An isoleucine on a strand of bacterial Fe2+ transport system protein A stands out in this binding site: three side chains of the starting nanobody lean on it, with acidic target residues nearby. Every structure and binding outcome here is computed, and none is measured.

The target reads: MNLSEGNIHGKYCVISMDLAFQTQRRLQALGMTLDTEIEILHKKHNGTLAINLRGTRFALGKNISEHIEVVPCQKK

The starting nanobody reads: QVQLQESGGGLVQAGGSLRLSCAVSGSTSNIKRLDWYRQAPGKQRELVASLNRRGQIYYADSVKGRFTITRDNAKNTVYLQMNSLKPEDTAVYYCHAAVAIYPGSPSSIDYWGQGTQVTVSS

Structure prediction before any mutation:
Amino acid sequence: MNLSEGNIHGKYCVISMDLAFQTQRRLQALGMTLDTEIEILHKKHNGTLAINLRGTRFALGKNISEHIEVVPCQKK
Amino acid sequence: QVQLQESGGGLVQAGGSLRLSCAVSGSTSNIKRLDWYRQAPGKQRELVASLNRRGQIYYADSVKGRFTITRDNAKNTVYLQMNSLKPEDTAVYYCHAAVAIYPGSPSSIDYWGQGTQVTVSS
Repeated sequence: MNLSEGNIHGKYCVISMDLAFQTQRRLQALGMTLDTEIEILHKKHNGTLAINLRGTRFALGKNISEHIEVVPCQKK
Repeated sequence: QVQLQESGGGLVQAGGSLRLSCAVSGSTSNIKRLDWYRQAPGKQRELVASLNRRGQIYYADSVKGRFTITRDNAKNTVYLQMNSLKPEDTAVYYCHAAVAIYPGSPSSIDYWGQGTQVTVSS
């Protein structure tokens, strides 16, 4: 599943990112790498997600979040 | 359409090794990811390892450092090398492909192999 399909308050682990190189580098610099946990805090009408990543909150447009593949976190 | 055929499962003593193979055939140009899942009796199917077309690799914490996913493009085959096997690794292992419905699509179709049994005795 991709991150744009996640539920509010859901916790997801990143398994794949297929984004433009500069966008992927920027997200990686903000701490988004494979196996990173993401919590969805809110979802706007236009599909923009507010997320929590390592304690930092920021927004992702749907054009970005739909290319981040995730699974529900299986960590305890 | 994509077809997946697993092989290489079997019975092995704890600490041993196995190499699983998944032969991939059909229309392979839109494959986004090739994965190994496993399902133990009474448990949900879980992702073990994932390899995408950009070469990014994911491992579940329970198998990091012991399992290695690789691909041989010439043979259209995906491998799972399983070392230092534990009884907890006993499961049916499934090959999985996520296939984009069109090039660049965020939407995908899931294809599954039939599964291969891995049994690790103590």

Numbering is sequential along each chain and follows no antibody scheme. That isoleucine is target Ile15, and its acidic companions include Asp18, Asp35 and Glu69. Each variant is built on and compared with the working design, the best so far.

## Positions 58 and 100

The binder's Tyr58, in CDR2, rests against target Ile15 and Asp35, while Ala100 in CDR3 has no lasting contact. Does Tyr58→Trp with Ala100→Arg enhance binding?

Yes, predicted binding improves, and both mutations enter the working design. Trp58 keeps the old contacts, reaches target Val71 and hydrogen-bonds to Asp35. Arg100 forms a salt bridge with target Asp18. A broader ring and a complementary charge could each help, so neither gets sole credit.

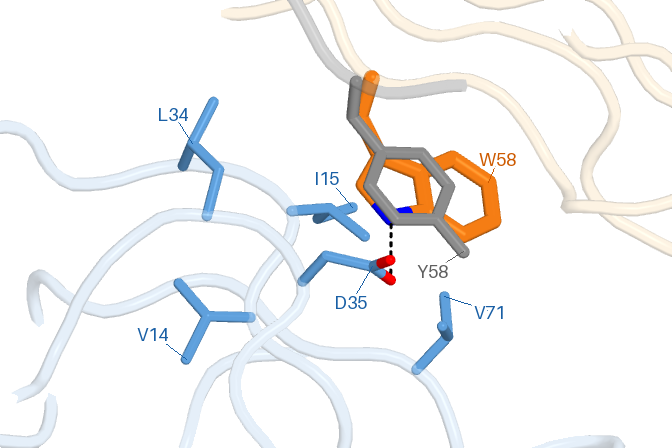
Tyr58→Trp near target Ile15, Asp35 and Val71, with the old side chain gray, the new one orange and target residues blue. These views use one predicted model apiece and draw its polar contacts as dashes; the text follows the consensus of the predictions, so the two can differ.

## Positions 50 and 53

In CDR2, Ser50 grazes target Ile15 and Arg53 grazes target Asp18. Would a variant with Ser50→Glu and Arg53→Phe bind better or worse?

Far worse, by prediction. No reliable binding position emerges, so new contacts cannot be read. Glutamate may pay a price for burying its charge beside a hydrophobic side chain.

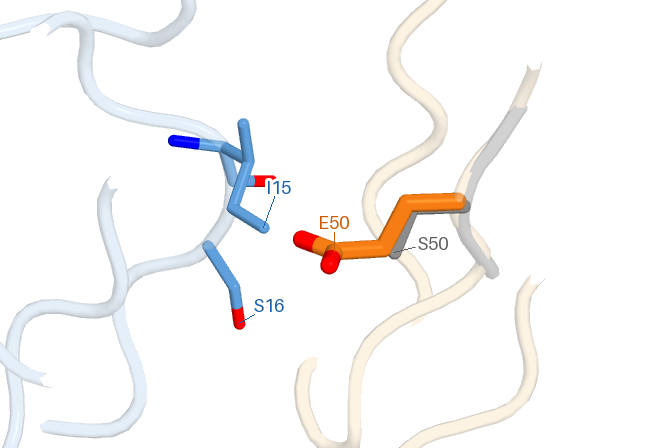
Ser50→Glu near target Ile15 and Ser16, with the variant overlaid on the earlier design's pose.

## Positions 54 and 56

Arg54 in CDR2 packs and pairs with target Asp18, and hydrogen-bonds to Gln24 and the Leu19 backbone. The binder's Gln56 hydrogen-bonds to the target's Met17 backbone. Do Arg54→Gly and Gln56→Tyr make a better binder?

No, a much worse one is predicted, with no trustworthy placement. Glycine may leave a gap and loosen the loop, or tyrosine may crowd it.

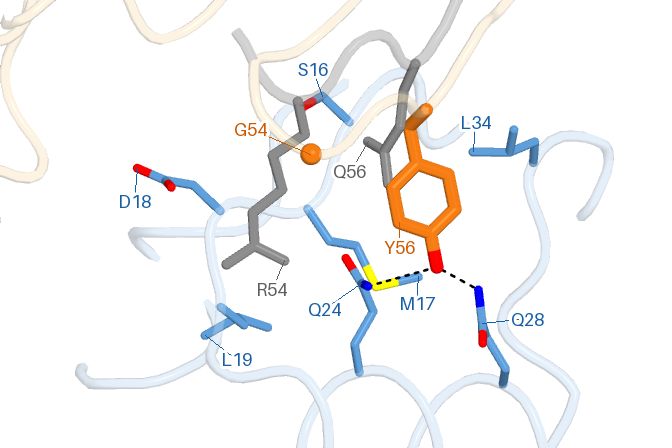
Arg54→Gly and Gln56→Tyr near target Met17, Asp18, Leu19 and Gln24.

## Positions 57 and 106

Ile57 in CDR2 brushes target Leu34, and Pro106 in CDR3 lies against Glu66 on a target helix. Do Ile57→Val and Pro106→Leu reduce affinity?

Yes, predicted affinity falls sharply, and the complex becomes uncertain. Valine removes only one carbon from a marginal contact, so suspicion falls on losing proline, whose ring restrains the backbone.

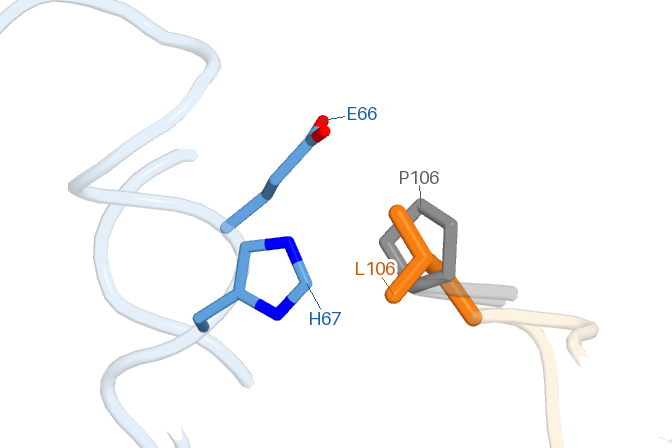
Pro106→Leu beside target Glu66 and His67.

## Positions 50 and 106

The binder's Ser50 sits at the edge of target Ile15, and its Pro106 meets target Glu66. Does Ser50→Pro with Pro106→Met outperform the working design?

No, it is predicted to underperform badly, without a dependable binding position. Proline at 50 could distort the start of CDR2, while flexible methionine could let CDR3 lose its shape.

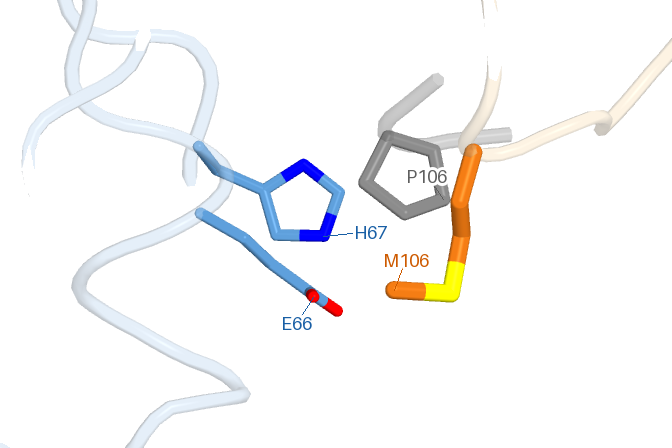
Pro106→Met near target Glu66 and His67, with the variant superimposed on the earlier design's pose.

## Positions 56 and 58

The binder's Gln56 bonds to the target's Met17 backbone, and its Trp58 covers target Ile15, Asp35 and Val71. Does Gln56→Glu with Trp58→Tyr enhance binding?

No, predicted binding is essentially unaltered, and the working design stays. Glu56 hydrogen-bonds to target Gln24 instead, and Tyr58 gives up Val71 and the hydrogen bond to Asp35. The binder's Arg54 lets go of target Asp18, but its Lys32 and Arg33 gain packing on target Glu69. Gains and losses may cancel.

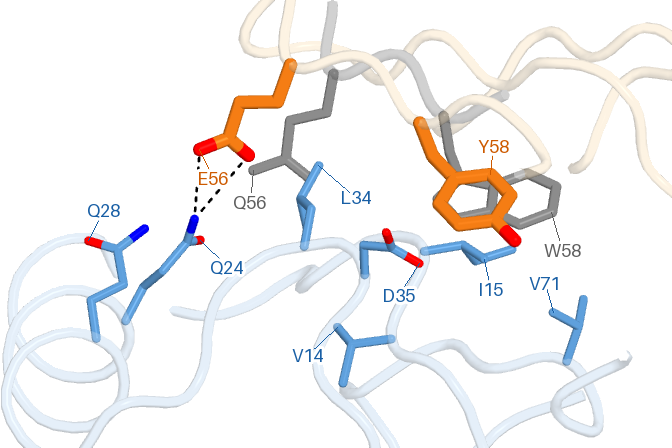
Gln56→Glu and Trp58→Tyr near target Ile15, Gln24, Asp35 and Val71.

## Positions 53 and 58

The binder's Arg53 skims target Asp18, while its Trp58 spans Ile15, Asp35 and Val71. Would Arg53→His with Trp58→Thr bind better or worse?

Far worse in the prediction, which cannot place the binder with confidence. Threonine is probably too small to cover what either aromatic ring covers, though histidine may share the blame.

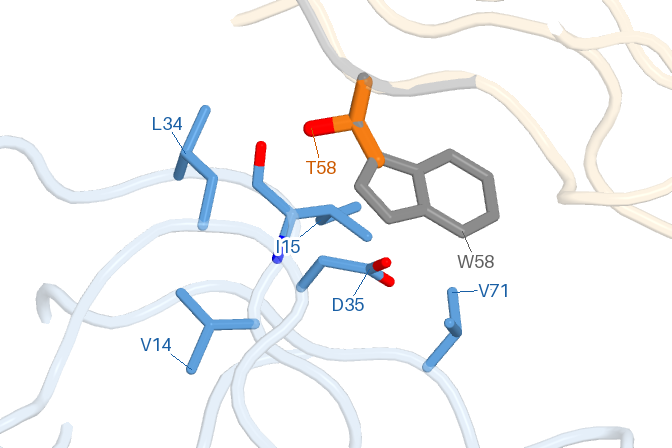
Trp58→Thr near target Ile15, Asp35 and Val71, with the variant overlaid on the earlier design's pose.

## Positions 54 and 106

The binder's Arg54 engages target Asp18, Leu19 and Gln24, and its Pro106 rests on Glu66. Do Arg54→Ala and Pro106→Glu make a better binder?

No, the computed result is much worse, with no convincing complex. Alanine removes most of a large side chain, and glutamate both replaces the rigid ring and brings like charge toward target Glu66. Either could be responsible.

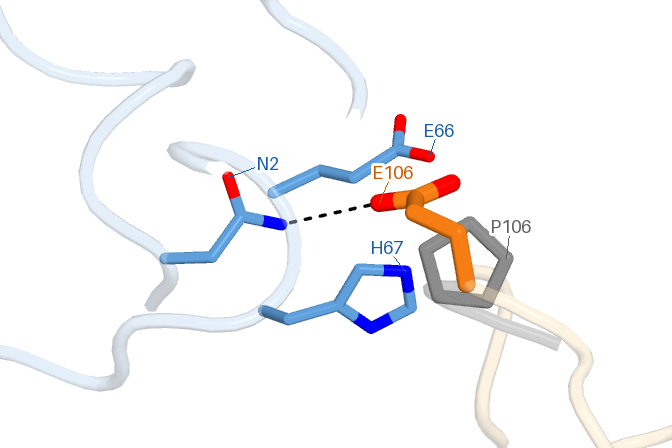
Pro106→Glu near target Asn2, Glu66 and His67.

## Positions 107 and 109

Neither Ser107 nor Ile109, both in CDR3, touches the target consistently. Do Ser107→Lys and Ile109→Thr reduce affinity?

No, predicted affinity increases, and both mutations are carried forward. The new residues make no lasting contact either. Elsewhere, the binder's Lys32 and Arg33 gain packing on target Glu69, and Arg33 also on Ser16. Its Arg54 releases target Asp18, and its Gln56 releases Met17. These shifts do not clearly explain the gain, which may come from loop shape or added positive charge near an acidic site.

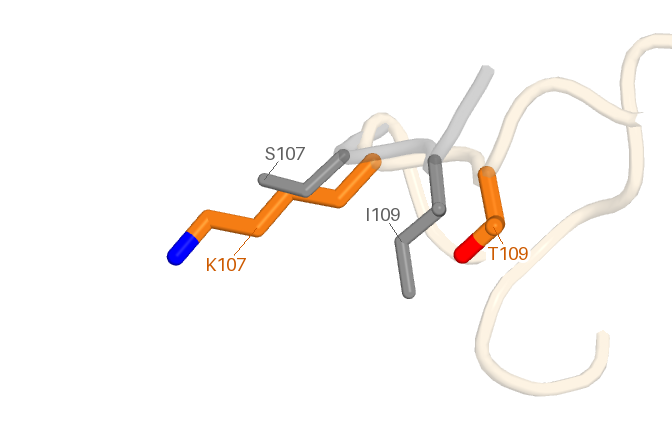
Ser107→Lys and Ile109→Thr, with no target residue close enough to draw.

## Position 106

The binder's Pro106 now lies against both Glu66 and His67 of the target. Does Pro106→Arg alone outperform the working design?

No, it is predicted to fall far short. Arg106 touches the same two residues but forms no salt bridge, and the binder's Arg33 loses packing on target Ser16 and Glu69. Some CDR2 contacts return without rescuing it. This single mutation suggests that proline's compact, rigid shape matters, which fits the leucine, methionine and glutamate variants too.

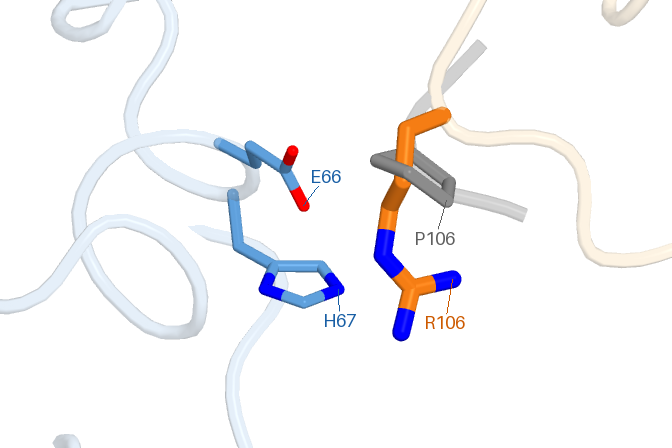
Pro106→Arg beside target Glu66 and His67.

## Positions 33 and 52

Arg33 in CDR1 packs against target Ile15, Ser16 and Glu69, forming a salt bridge with the last. Asn52 in CDR2 hydrogen-bonds to target Ser16. Does Arg33→Tyr with Asn52→Tyr enhance binding?

No, it greatly reduces predicted binding, and the binder's placement becomes unreliable. Tyrosine cannot supply the salt bridge, and two bulky rings probably crowd the target strand.

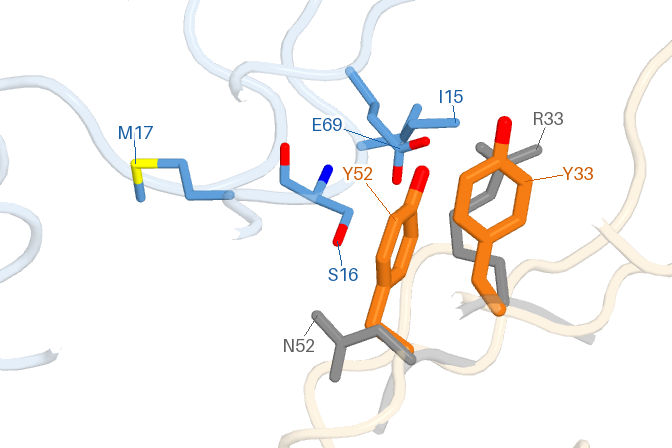
Arg33→Tyr and Asn52→Tyr near target Ile15, Ser16 and Glu69, with the variant superimposed on the earlier design's pose.

## Position 54

At this point the binder's Arg54 hydrogen-bonds to target Gln24 and the Leu19 backbone. Would Arg54→Phe bind better or worse?

Better, according to the prediction, and it joins the working design. Phe54 only lightly contacts target Met17, Asp18, Leu19 and Gln24, while the binder's Arg53 gains a salt bridge with Asp18. Such light contact leaves the reason uncertain. The ring may preserve bulk that glycine and alanine lack while removing a crowded positive charge.

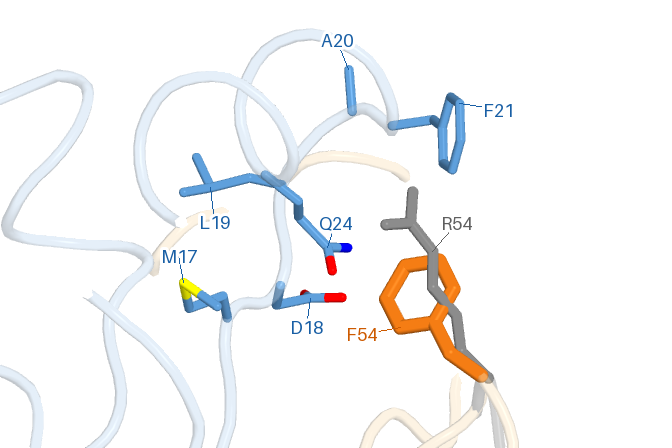
Arg54→Phe near target Met17, Asp18, Leu19 and Gln24.

## Position 57

The binder's Ile57 just reaches target Leu34. Does Ile57→Ser make a better binder?

No, predicted binding is about the same, so isoleucine stays. Ser57 keeps the faint contact, although framework Leu47 slips off target Val71. This side chain appears to contribute little, which also points away from valine as the earlier culprit.

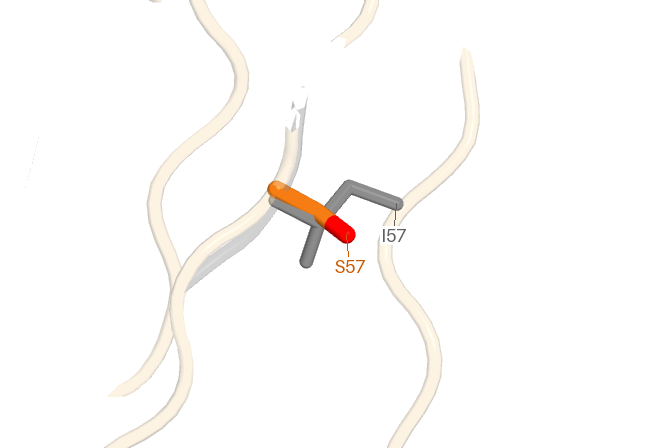
Ile57→Ser, with no target residue near enough to draw.

## Positions 58 and 108

The binder's Trp58 still covers target Ile15, Asp35 and Val71, while Ser108 in CDR3 has no stable contact. Do Trp58→Tyr and Ser108→Tyr reduce affinity?

Yes, predicted affinity decreases, and neither is kept. Tyr58 loses target Val71 and the hydrogen bond to Asp35, and Tyr108 only grazes target Met1, Asn2 and Glu69. New binder contacts with target Asp18 and Leu34 apparently do not compensate. Tyr58 is tolerated alongside Glu56, however, so the cost may depend on context or come from Tyr108.

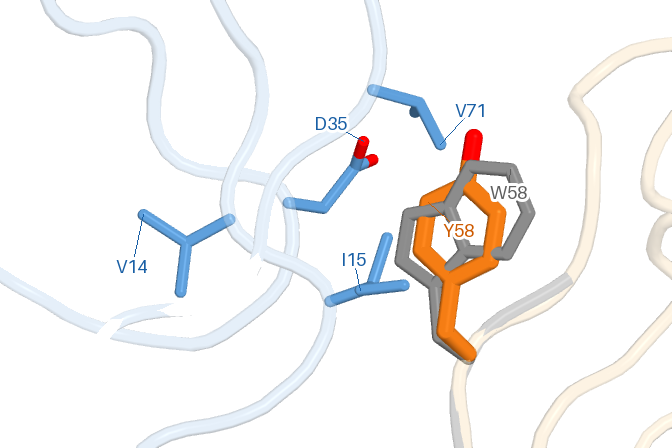
Trp58→Tyr near target Val14, Ile15, Asp35 and Val71.

## Position 101

Ile101 in CDR3 makes no sustained contact with the target. Does Ile101→Leu outperform the working design?

No, the two are predicted to perform alike, and isoleucine remains. Leu101 also stays clear of the target, so exchanging similar hydrophobic side chains probably matters little.

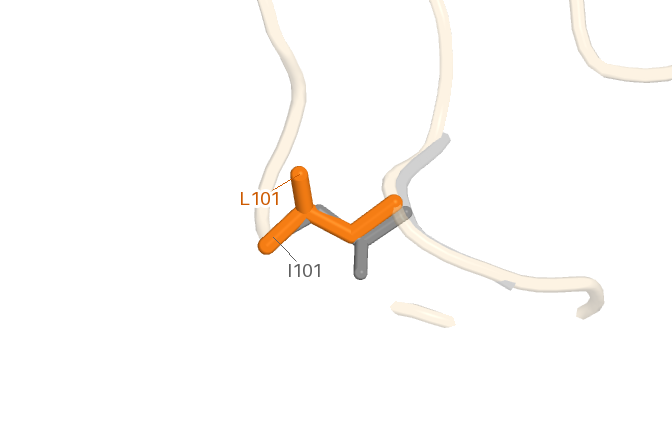
Ile101→Leu, with no target residue within drawing range.

## Positions 53 and 57

The binder's Arg53 forms a salt bridge with target Asp18, and its Ile57 brushes target Leu34. Does Arg53→Ser with Ile57→Ser enhance binding?

No, predicted binding holds steady, and the working design is unchanged. Ser53 loses the contact, while Ser57 still skims Leu34. Since Ser57 alone is also neutral, the salt bridge seems dispensable, perhaps because water competes for those charges. The earlier losses with phenylalanine and histidine at 53 may therefore reflect their rings or the accompanying mutations.

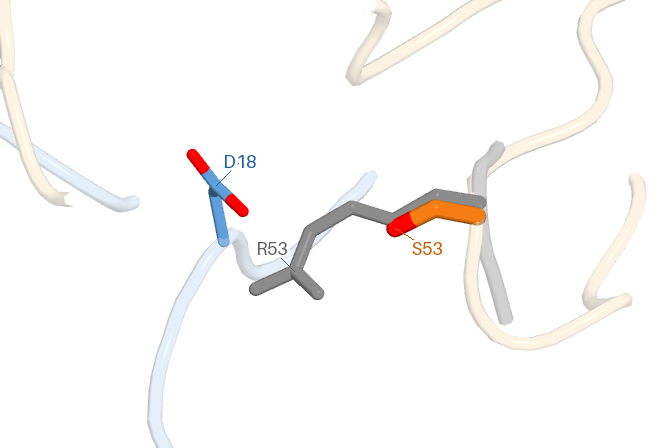
Arg53→Ser beside target Asp18.

## What this target asks of a binder

The best design overall carries Arg54→Phe, Tyr58→Trp, Ala100→Arg, Ser107→Lys and Ile109→Thr. It is predicted to bind far better than the starting nanobody, with a confidently modelled interface.

Its sequence reads: QVQLQESGGGLVQAGGSLRLSCAVSGSTSNIKRLDWYRQAPGKQRELVASLNRFGQIWYADSVKGRFTITRDNAKNTVYLQMNSLKPEDTAVYYCHAAVRIYPGSPKSTDYWGQGTQVTVSS

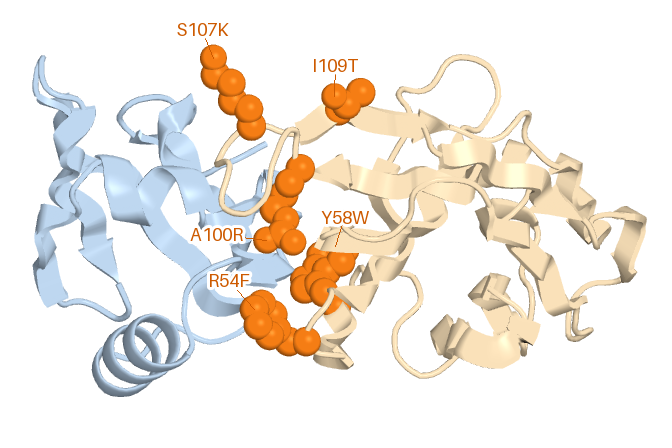
The whole final complex, with the target pale blue, the binder pale orange and side chains that differ from the start as orange spheres.

The predictions favor covering target Ile15 and Val71 with a large aromatic at binder position 58, preferably tryptophan, supported by framework Leu47. They favor retaining the binder's positive charges opposite target acids, with Lys32 and Arg33 at Glu69 and Lys64 at Asp35, though Lys32 and Lys64 go untested. Compact, polar Asn52 supplies the binder's hydrogen bond to target Ser16, and its Pro106 fits against target Glu66 and His67.

At binder position 54, the predictions prefer phenylalanine to arginine. Arg100, Lys107 and Thr109 arrive in favorable pairs, but their individual worth is unknown. Positions 53 and 57 tolerate serine, and 101 tolerates leucine.

The clearest thing to avoid is replacing the binder's Pro106. With less certainty, because these mutations come in pairs, the predictions also disfavor tiny side chains at 54, threonine at 58, glutamate or proline at 50, and tyrosines together at 33 and 52.